Researcher: The target is a Rid family hydrolase: MKEGPHIWVSGTVAVGEDGQPFAPGDMEAQTRRCLEIIEAALKKLGADMRHVRRTRVFVTDMSAEAQAAFARAHSAVFGDCPPASALYGISALAGPDFLVEVEADAYLAADA

The starting nanobody is: QVQLVESGGGLVQAGGSLRLSCAASESLNSNYIVGWFRQAPGPEREFVATINHSGDSTYYRNSVKGRFTISRDNAKNTVYLQMNNMKPEDTAVYYCAAMYFGSGGAREFRYYWGQGTQVTVSS

Here is the predicted structure of the unmutated complex.
């Protein structure tokens, strides 16, 4: 959804091309997949990941290992353009094979 | 604001070794995980290795397991990457990252990068 320079990408889970959960049990791969889907949505609106200002990340596993796996993927994708970010532990997602869901807010300013 | 400075990069022949250092501007507590990432020409940064605060939990990209070792010296605020048996595909700019997790229920996540150090492996 885009309103002026503001873009809101709704919660995105790691869905594979076949409509099934991508890489079950793999937090790092699922985080990367969520971010790939978000990037594709942004590109349709003339933006890219450098325009993301905030991510909210919802996970069903808050173990130290799972948090590190999320961090490896998120840091690799955003690189030197990090958004404001927060990680939330929740009890469940749409299905038991989804470990992570990502929301993204972006800003596409002509002169910024 | 955490500042990170990488050093130890350079040119090495295939099969050789290098040791990278990442010095932090301040002491990093147990809320941080430190890692090495690398960026070859064109593609995005890729994960190489991470280490937790105590140094007892390490994780490696599969392609570097058995060749690279991450370690840390908390007294010096420094993390090291020992790279052995290096290959041309290890050629990249290597970045140190400090990844912070906040203490609250909604854990703030932030990460800081160094400026990078070039590693080139010749055949």
């Amino acid at each position: 959804m885009k309103e002026g320079p503001h873009i809101w990408v709704s919660g995105t889970v790691a869905v594979g091309e076949d409509g099934q959960p991508f890489a079950p049990g793999d937090m790092e791969a699922q985080t990367r997949r969520c971010l790939e889907i978000i990037e594709a949505a942004l590109k349709k609106l003339g933006a890219d990941m450098r325009h993301v200002r905030r991510t909210r990340v919802f996970v069903t596993d808050m173990s130290a290992e799972a948090q590190a796996a999320f961090a490896r993927a998120h840091s690799a994708v955003f690189g030197d353009c990090p958004p404001a970010s927060a990680l939330y532990g929740i009890s469940a997602l749409a299905g038991p094979d989804f470990l992570v869901e990502v929301e993204a807010d972006a800003y596409l300013a002509a002169d910024a | 604001q955490v500042q990170l400075v990488e050093s130890g990069g350079g040119l090495v022949q295939a099969g050789g070794s290098l040791r990278l250092s990442c010095a932090a501007s301040e002491s990093l507590n147990s809320n941080y995980i430190v890692g090495w990432f690398r960026q070859a020409p064109g593609p995005e940064r890729e994960f190489v290795a991470t280490i937790n605060h105590s140094g007892d939990s390490t994780y490696y990209r599969n392609s570097v397991k058995g060749r690279f070792t991450i370690s840390r010296d908390n007294a010096k605020n420094t993390v090291y990457l020992q790279m052995n048996n290096m290959k041309p595909e290890d050629t990249a700019v290597y970045y140190c990252a400090a990844m912070y997790f906040g203490s609250g229920g909604a854990r703030e996540f932030r990460y800081y990068w160094g400026q990078g150090t070039q590693v080139t492996v010749s055949s």

Modeller: All structures and binding effects discussed here are computed predictions, not measurements.

Researcher: The first design changes the binder with I33→L in CDR1, Y59→D in CDR2 and R107→I in CDR3. I33 touches target A68, and Y59 target R72. R107 contacts target M62 and hydrogen-bonds to Q67 and the L87 backbone. What happens?

Modeller: Predicted binding is about the same, so the starting nanobody remains the parent sequence. L33 still touches target A68, and D59 forms a salt bridge with R72. I107 loses target Q67 but rests against M62 and L87, keeping the backbone bond. The exchanges may be harmless, or may offset one another.

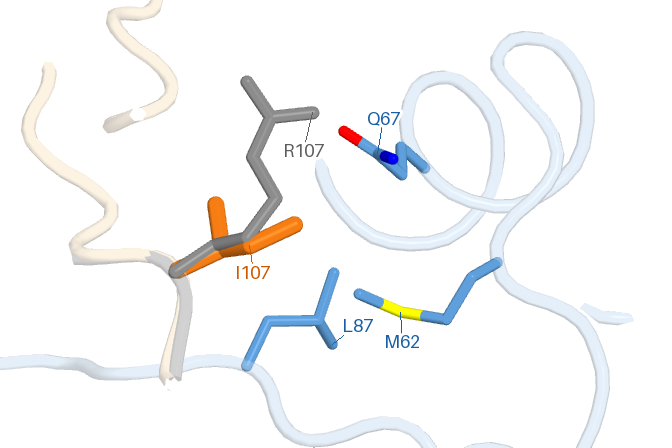
R107→I beside target M62, Q67 and L87, with the old side chain gray, the new one orange and target residues blue. Here and below, any dashes link polar atoms that lie close in one sampled model; only those that persist from model to model count as bonds in the text.

Researcher: In CDR3, Y111 lies against target S75 and P82. What does Y111→R do?

Modeller: It is predicted to weaken binding. R111 hydrogen-bonds to target H74 and S75 but gives up P82. In the binder framework, R45 gains contact with target D80, while F37 loses target R72. The new bonds may not repay the lost packing and the cost of drawing a charge out of water.

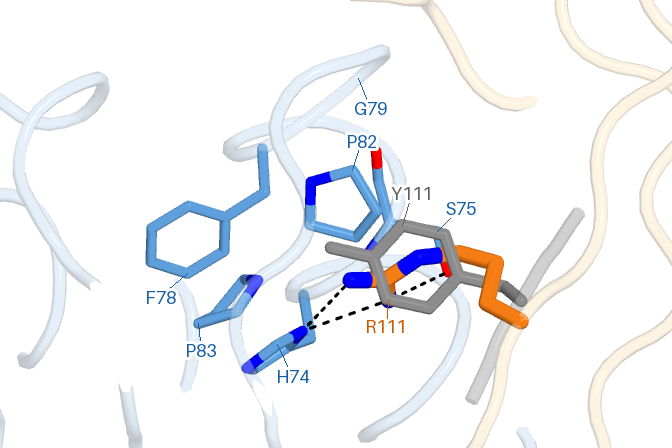
Y111→R, with target H74, S75 and P82.

Researcher: Suppose Y111→R comes with I33→P, at the contact with target A68, and T50→L in CDR2, where threonine touches target R72.

Modeller: That design comes out far behind in the prediction. It has no reliable placement on the target, so contacts cannot explain the result. Proline might distort CDR1, but neither added mutation is isolated.

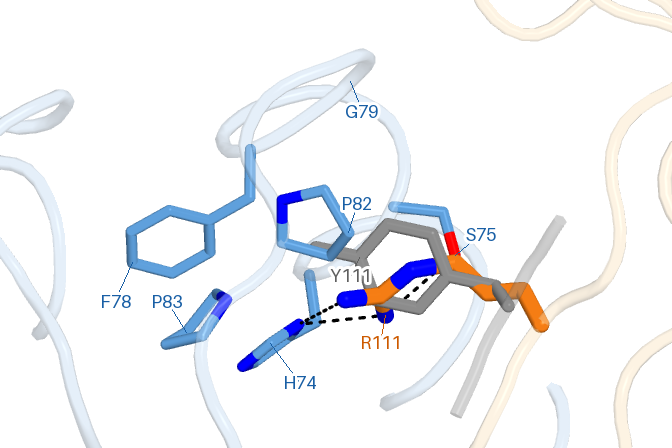
Y111→R, shown near target H74, S75, F78 and P82.

Researcher: What about Y59→E, F101→Y and Y111→W? The two tyrosines touch target R72 and S75/P82 respectively, and F101 in CDR3 sits against Q67, F70 and A71 on a target helix.

Modeller: Together they are predicted to destabilize the complex greatly, and no dependable bound arrangement emerges. An added hydroxyl at 101 or a larger ring at 111 could crowd the interface, though that is conjecture.

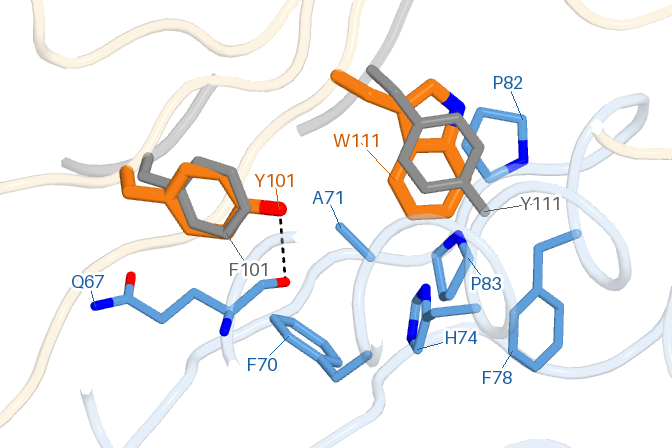
Y111→W and F101→Y, with target Q67, F70, A71, H74 and P82.

Researcher: Next are I33→V, G105→I and Y111→A. I33 touches target A68, Y111 touches target S75 and P82, and G105 in CDR3 only grazes target M62 and L87.

Modeller: This design comes out ahead in the prediction and becomes the parent sequence, with all three mutations. V33 has no lasting target contact, I105 brushes target L87 and Y88, and A111 scarcely reaches S75. Binder R107 gains packing against target L87. Since the new side chains touch so little, the benefit may lie in how the loops settle, and no single mutation can take the credit.

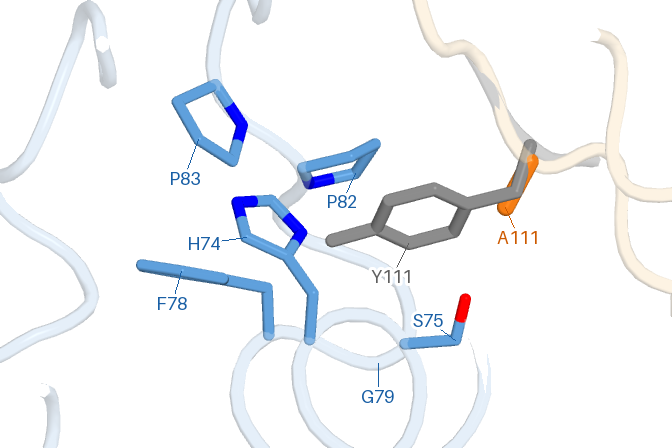
Y111→A, with target H74, S75 and P82.

Researcher: On that parent sequence, how does Y59→E fare alone, replacing the ring that lies against target R72?

Modeller: Predicted binding hardly changes, and the mutation is not kept. E59 touches target R72 without forming a salt bridge, and binder R45 gains a backbone hydrogen bond with target A76. Simply placing an acid near the arginine seems insufficient.

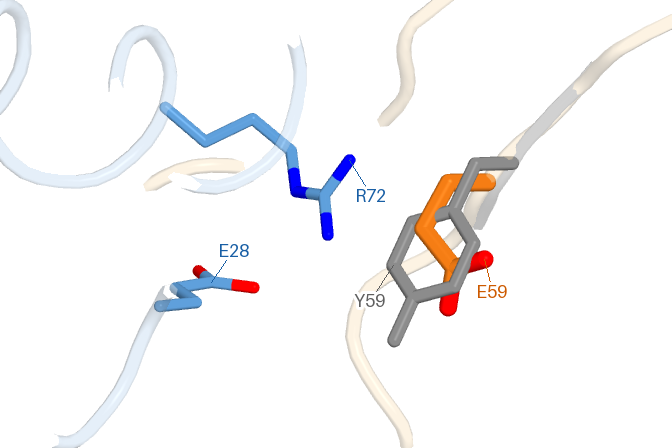
Y59→E, with target E28 and R72.

Researcher: F109 in CDR3 contacts target F70, A71 and H74 on the helix and S85 on a strand, where it also makes a backbone hydrogen bond. What about F109→H?

Modeller: It is predicted to weaken binding sharply, leaving the binder's position uncertain. There are no trustworthy new contacts to read, but a smaller, more polar ring probably suits this partly hydrophobic site between helix and strand poorly.

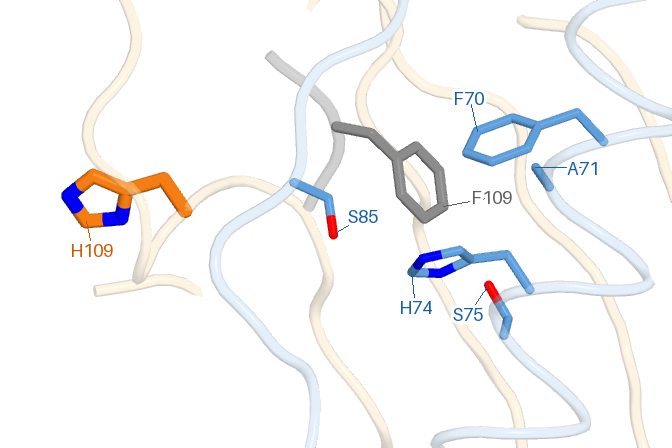
F109→H laid onto the earlier design's pose, with target F70, A71, H74 and S85.

Researcher: And F109→M at that site, together with Y59→G and A106→Y? Y59 touches target R72, and A106 in CDR3 touches target Y88.

Modeller: The combination comes out far behind in the prediction. G59 lets go of target R72, while Y106 reaches A86 as well as Y88. M109 keeps target F70 and S85, including the backbone bond, but trades A71 and H74 for A86 and L87. Binder F101 swaps target F70 for L87, and R107 loses its Q67 bond and L87 packing. A looser hold on the helix is a plausible cause, though the three effects cannot be separated.

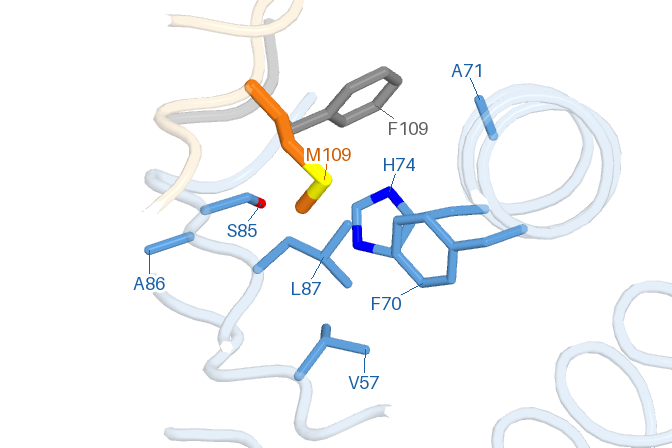
F109→M, with target F70, A71, H74, S85, A86 and L87.

Researcher: What if Y59→V alone replaces the tyrosine beside target R72?

Modeller: It comes out level in the prediction, so tyrosine stays. V59 still rests against target R72, suggesting that a small nonpolar side chain can supply this contact as well as a ring does.

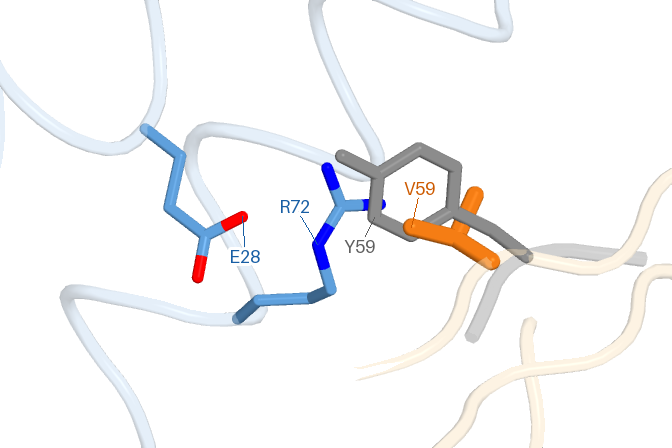
Y59→V, with target E28 and R72.

Researcher: How about F101→N, removing the ring that meets target Q67, F70 and A71?

Modeller: That is predicted to destabilize the complex severely. N101 makes only glancing contact with target Q67, F70 and L87. A short, polar amide probably cannot cover the nonpolar surface that phenylalanine buries.

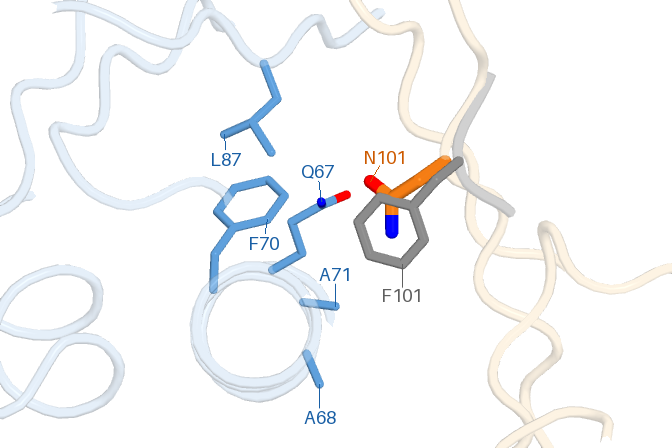
F101→N, with target Q67, F70, A71 and L87.

Researcher: And F101→I, facing the same helix residues?

Modeller: Predicted binding is roughly unchanged, and the parent sequence keeps phenylalanine. I101 contacts only target Q67, and binder R107 loses its hydrogen bond to that residue, so the contacts do not explain the tolerance. Set beside asparagine, it suggests that hydrophobicity matters more here than aromaticity.

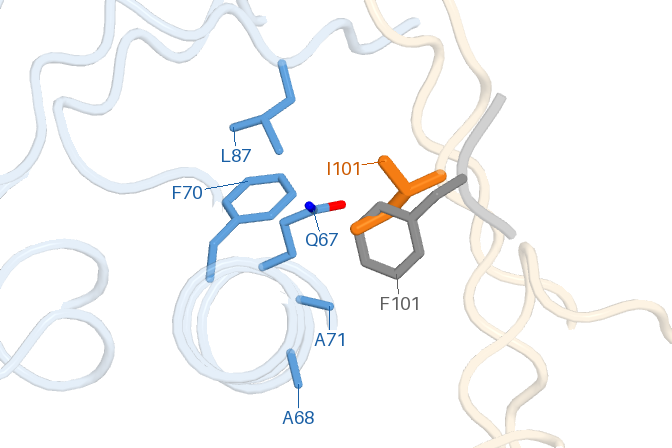
F101→I, with target Q67, F70, A71 and L87.

Researcher: Binder I105 just brushes target L87 and Y88. What does I105→R do?

Modeller: It comes out neither ahead nor behind in the prediction, and is not carried forward. R105 makes no persistent contact with the target. The position probably faces mostly solvent, where a charge is easily accommodated.

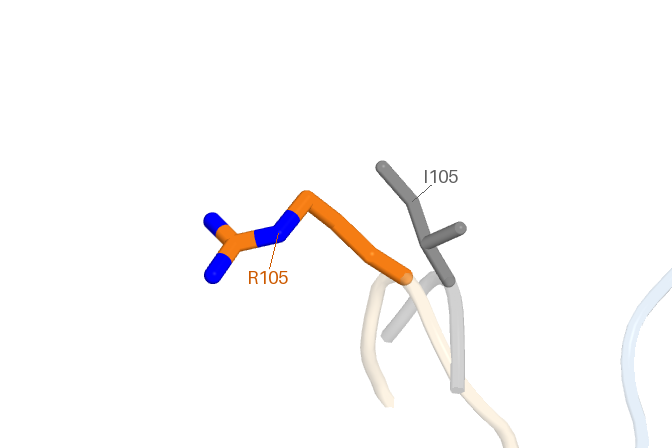
I105→R, with no target residue close enough to be drawn.

Researcher: Consider Y59→F, F101→Y and E108→I. Y59 meets target R72, F101 meets target Q67, F70 and A71, and E108 in CDR3 lightly touches target S85 and A86.

Modeller: These are predicted to weaken binding greatly, with no credible bound structure to inspect. Both designs containing F101→Y end this way, which casts suspicion on the hydroxyl, but each carries other mutations too.

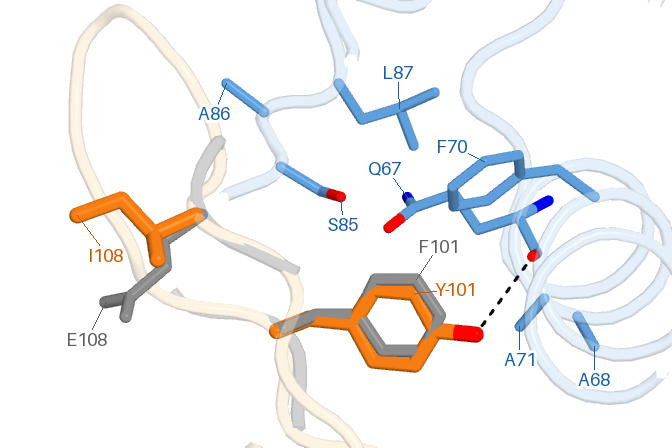
F101→Y and E108→I, with target Q67, F70, A71, S85 and A86.

Researcher: Binder R107 lies against target M62 and L87 and hydrogen-bonds to Q67 and the L87 backbone. What follows from R107→L?

Modeller: The predicted stability of the complex stays about the same, so arginine remains. L107 loses the bond to target Q67 but keeps both packing contacts and the backbone bond. As with isoleucine earlier, an aliphatic side chain appears able to stand in for the arginine's nonpolar stem.

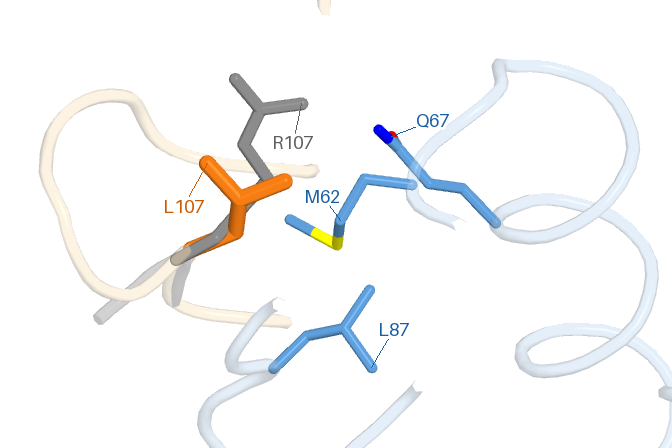
R107→L, with target M62, Q67 and L87.

Researcher: What does Y59→F do by itself at the contact with target R72?

Modeller: It makes no appreciable difference to predicted binding and is not kept. F59 still lies against target R72, so the hydroxyl seems dispensable. The earlier setback involving this mutation therefore more likely comes from F101→Y, E108→I or the combination.

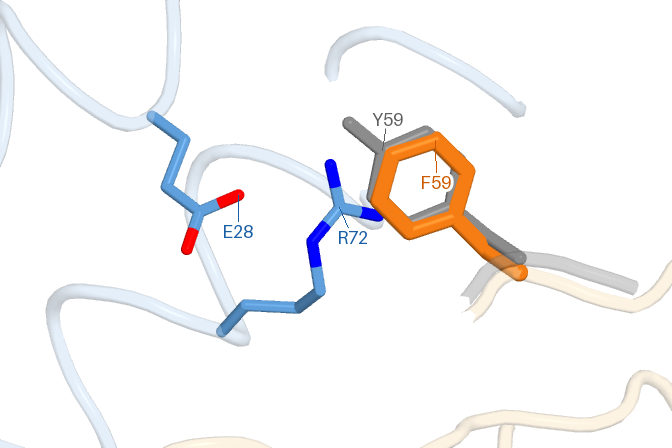
Y59→F, with target E28 and R72.

Researcher: T50 in CDR2 also touches target R72. How does T50→D fare?

Modeller: It is predicted to strengthen binding and joins the parent sequence. D50 forms a salt bridge with target R72. Position 50 probably holds a carboxylate where it can pair well with the arginine's positive charge, which glutamate at 59 does not achieve.

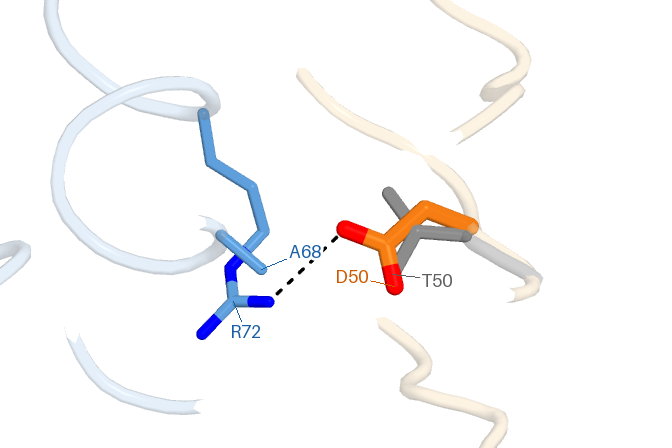
T50→D, with target A68 and R72.

Researcher: With D50 in place, what about Y59→S, again replacing the ring against target R72?

Modeller: That is predicted to destabilize the complex, so tyrosine stays. S59 hardly reaches target R72. Serine is probably too small to preserve the contact that glutamate, valine and phenylalanine maintain, although those comparisons have threonine at 50.

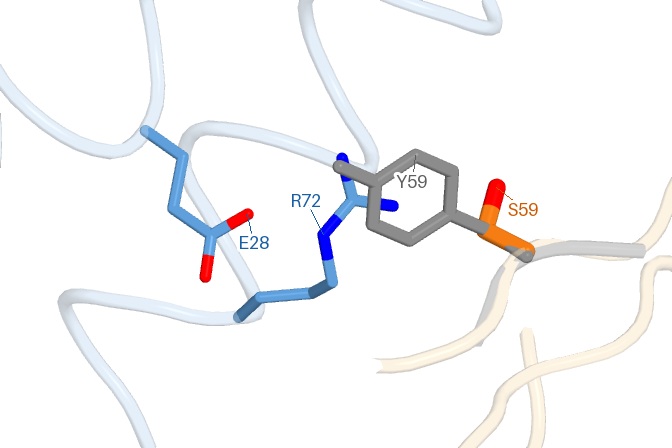
Y59→S, with target E28 and R72.

Researcher: Which design is best overall?

Modeller: The one carrying I33→V, T50→D, G105→I and Y111→A. It comes out ahead of the starting nanobody in the prediction, with moderate confidence in its modelled interface. Its sequence is: QVQLVESGGGLVQAGGSLRLSCAASESLNSNYVVGWFRQAPGPEREFVADINHSGDSTYYRNSVKGRFTISRDNAKNTVYLQMNNMKPEDTAVYYCAAMYFGSGIAREFRAYWGQGTQVTVSS

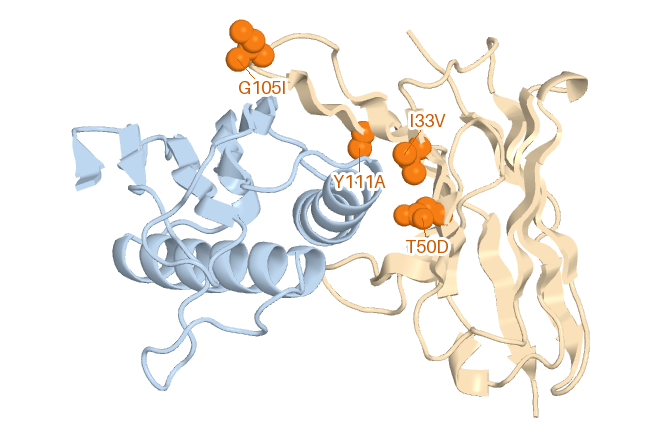
The whole final complex, with the target pale blue, the binder pale orange and side chains that differ from the start as orange spheres.

Researcher: What does this target want from a binder?

Modeller: The predictions favor hydrophobic CDR3 side chains against the target helix around F70 and A71: phenylalanine at 109, and phenylalanine or isoleucine at 101. Backbone hydrogen bonds from binder 107 and 109 hold the target strand at L87 and S85, with arginine or leucine serving at 107. Around target R72, they favor aspartate at binder 50 and a side chain at 59 large enough to maintain contact.

The binder framework also contributes in the model, although no mutation tests it. F37, F47 and W113 cover the helix, while E44 and R45 form salt bridges with target R32 and D80.

Binder position 105 accepts isoleucine or arginine, and smaller residues at 33 and 111 are favored as part of a combination. The predictions argue against histidine at 109, asparagine at 101, serine at 59 and arginine at 111, and less certainly against tyrosine at 101.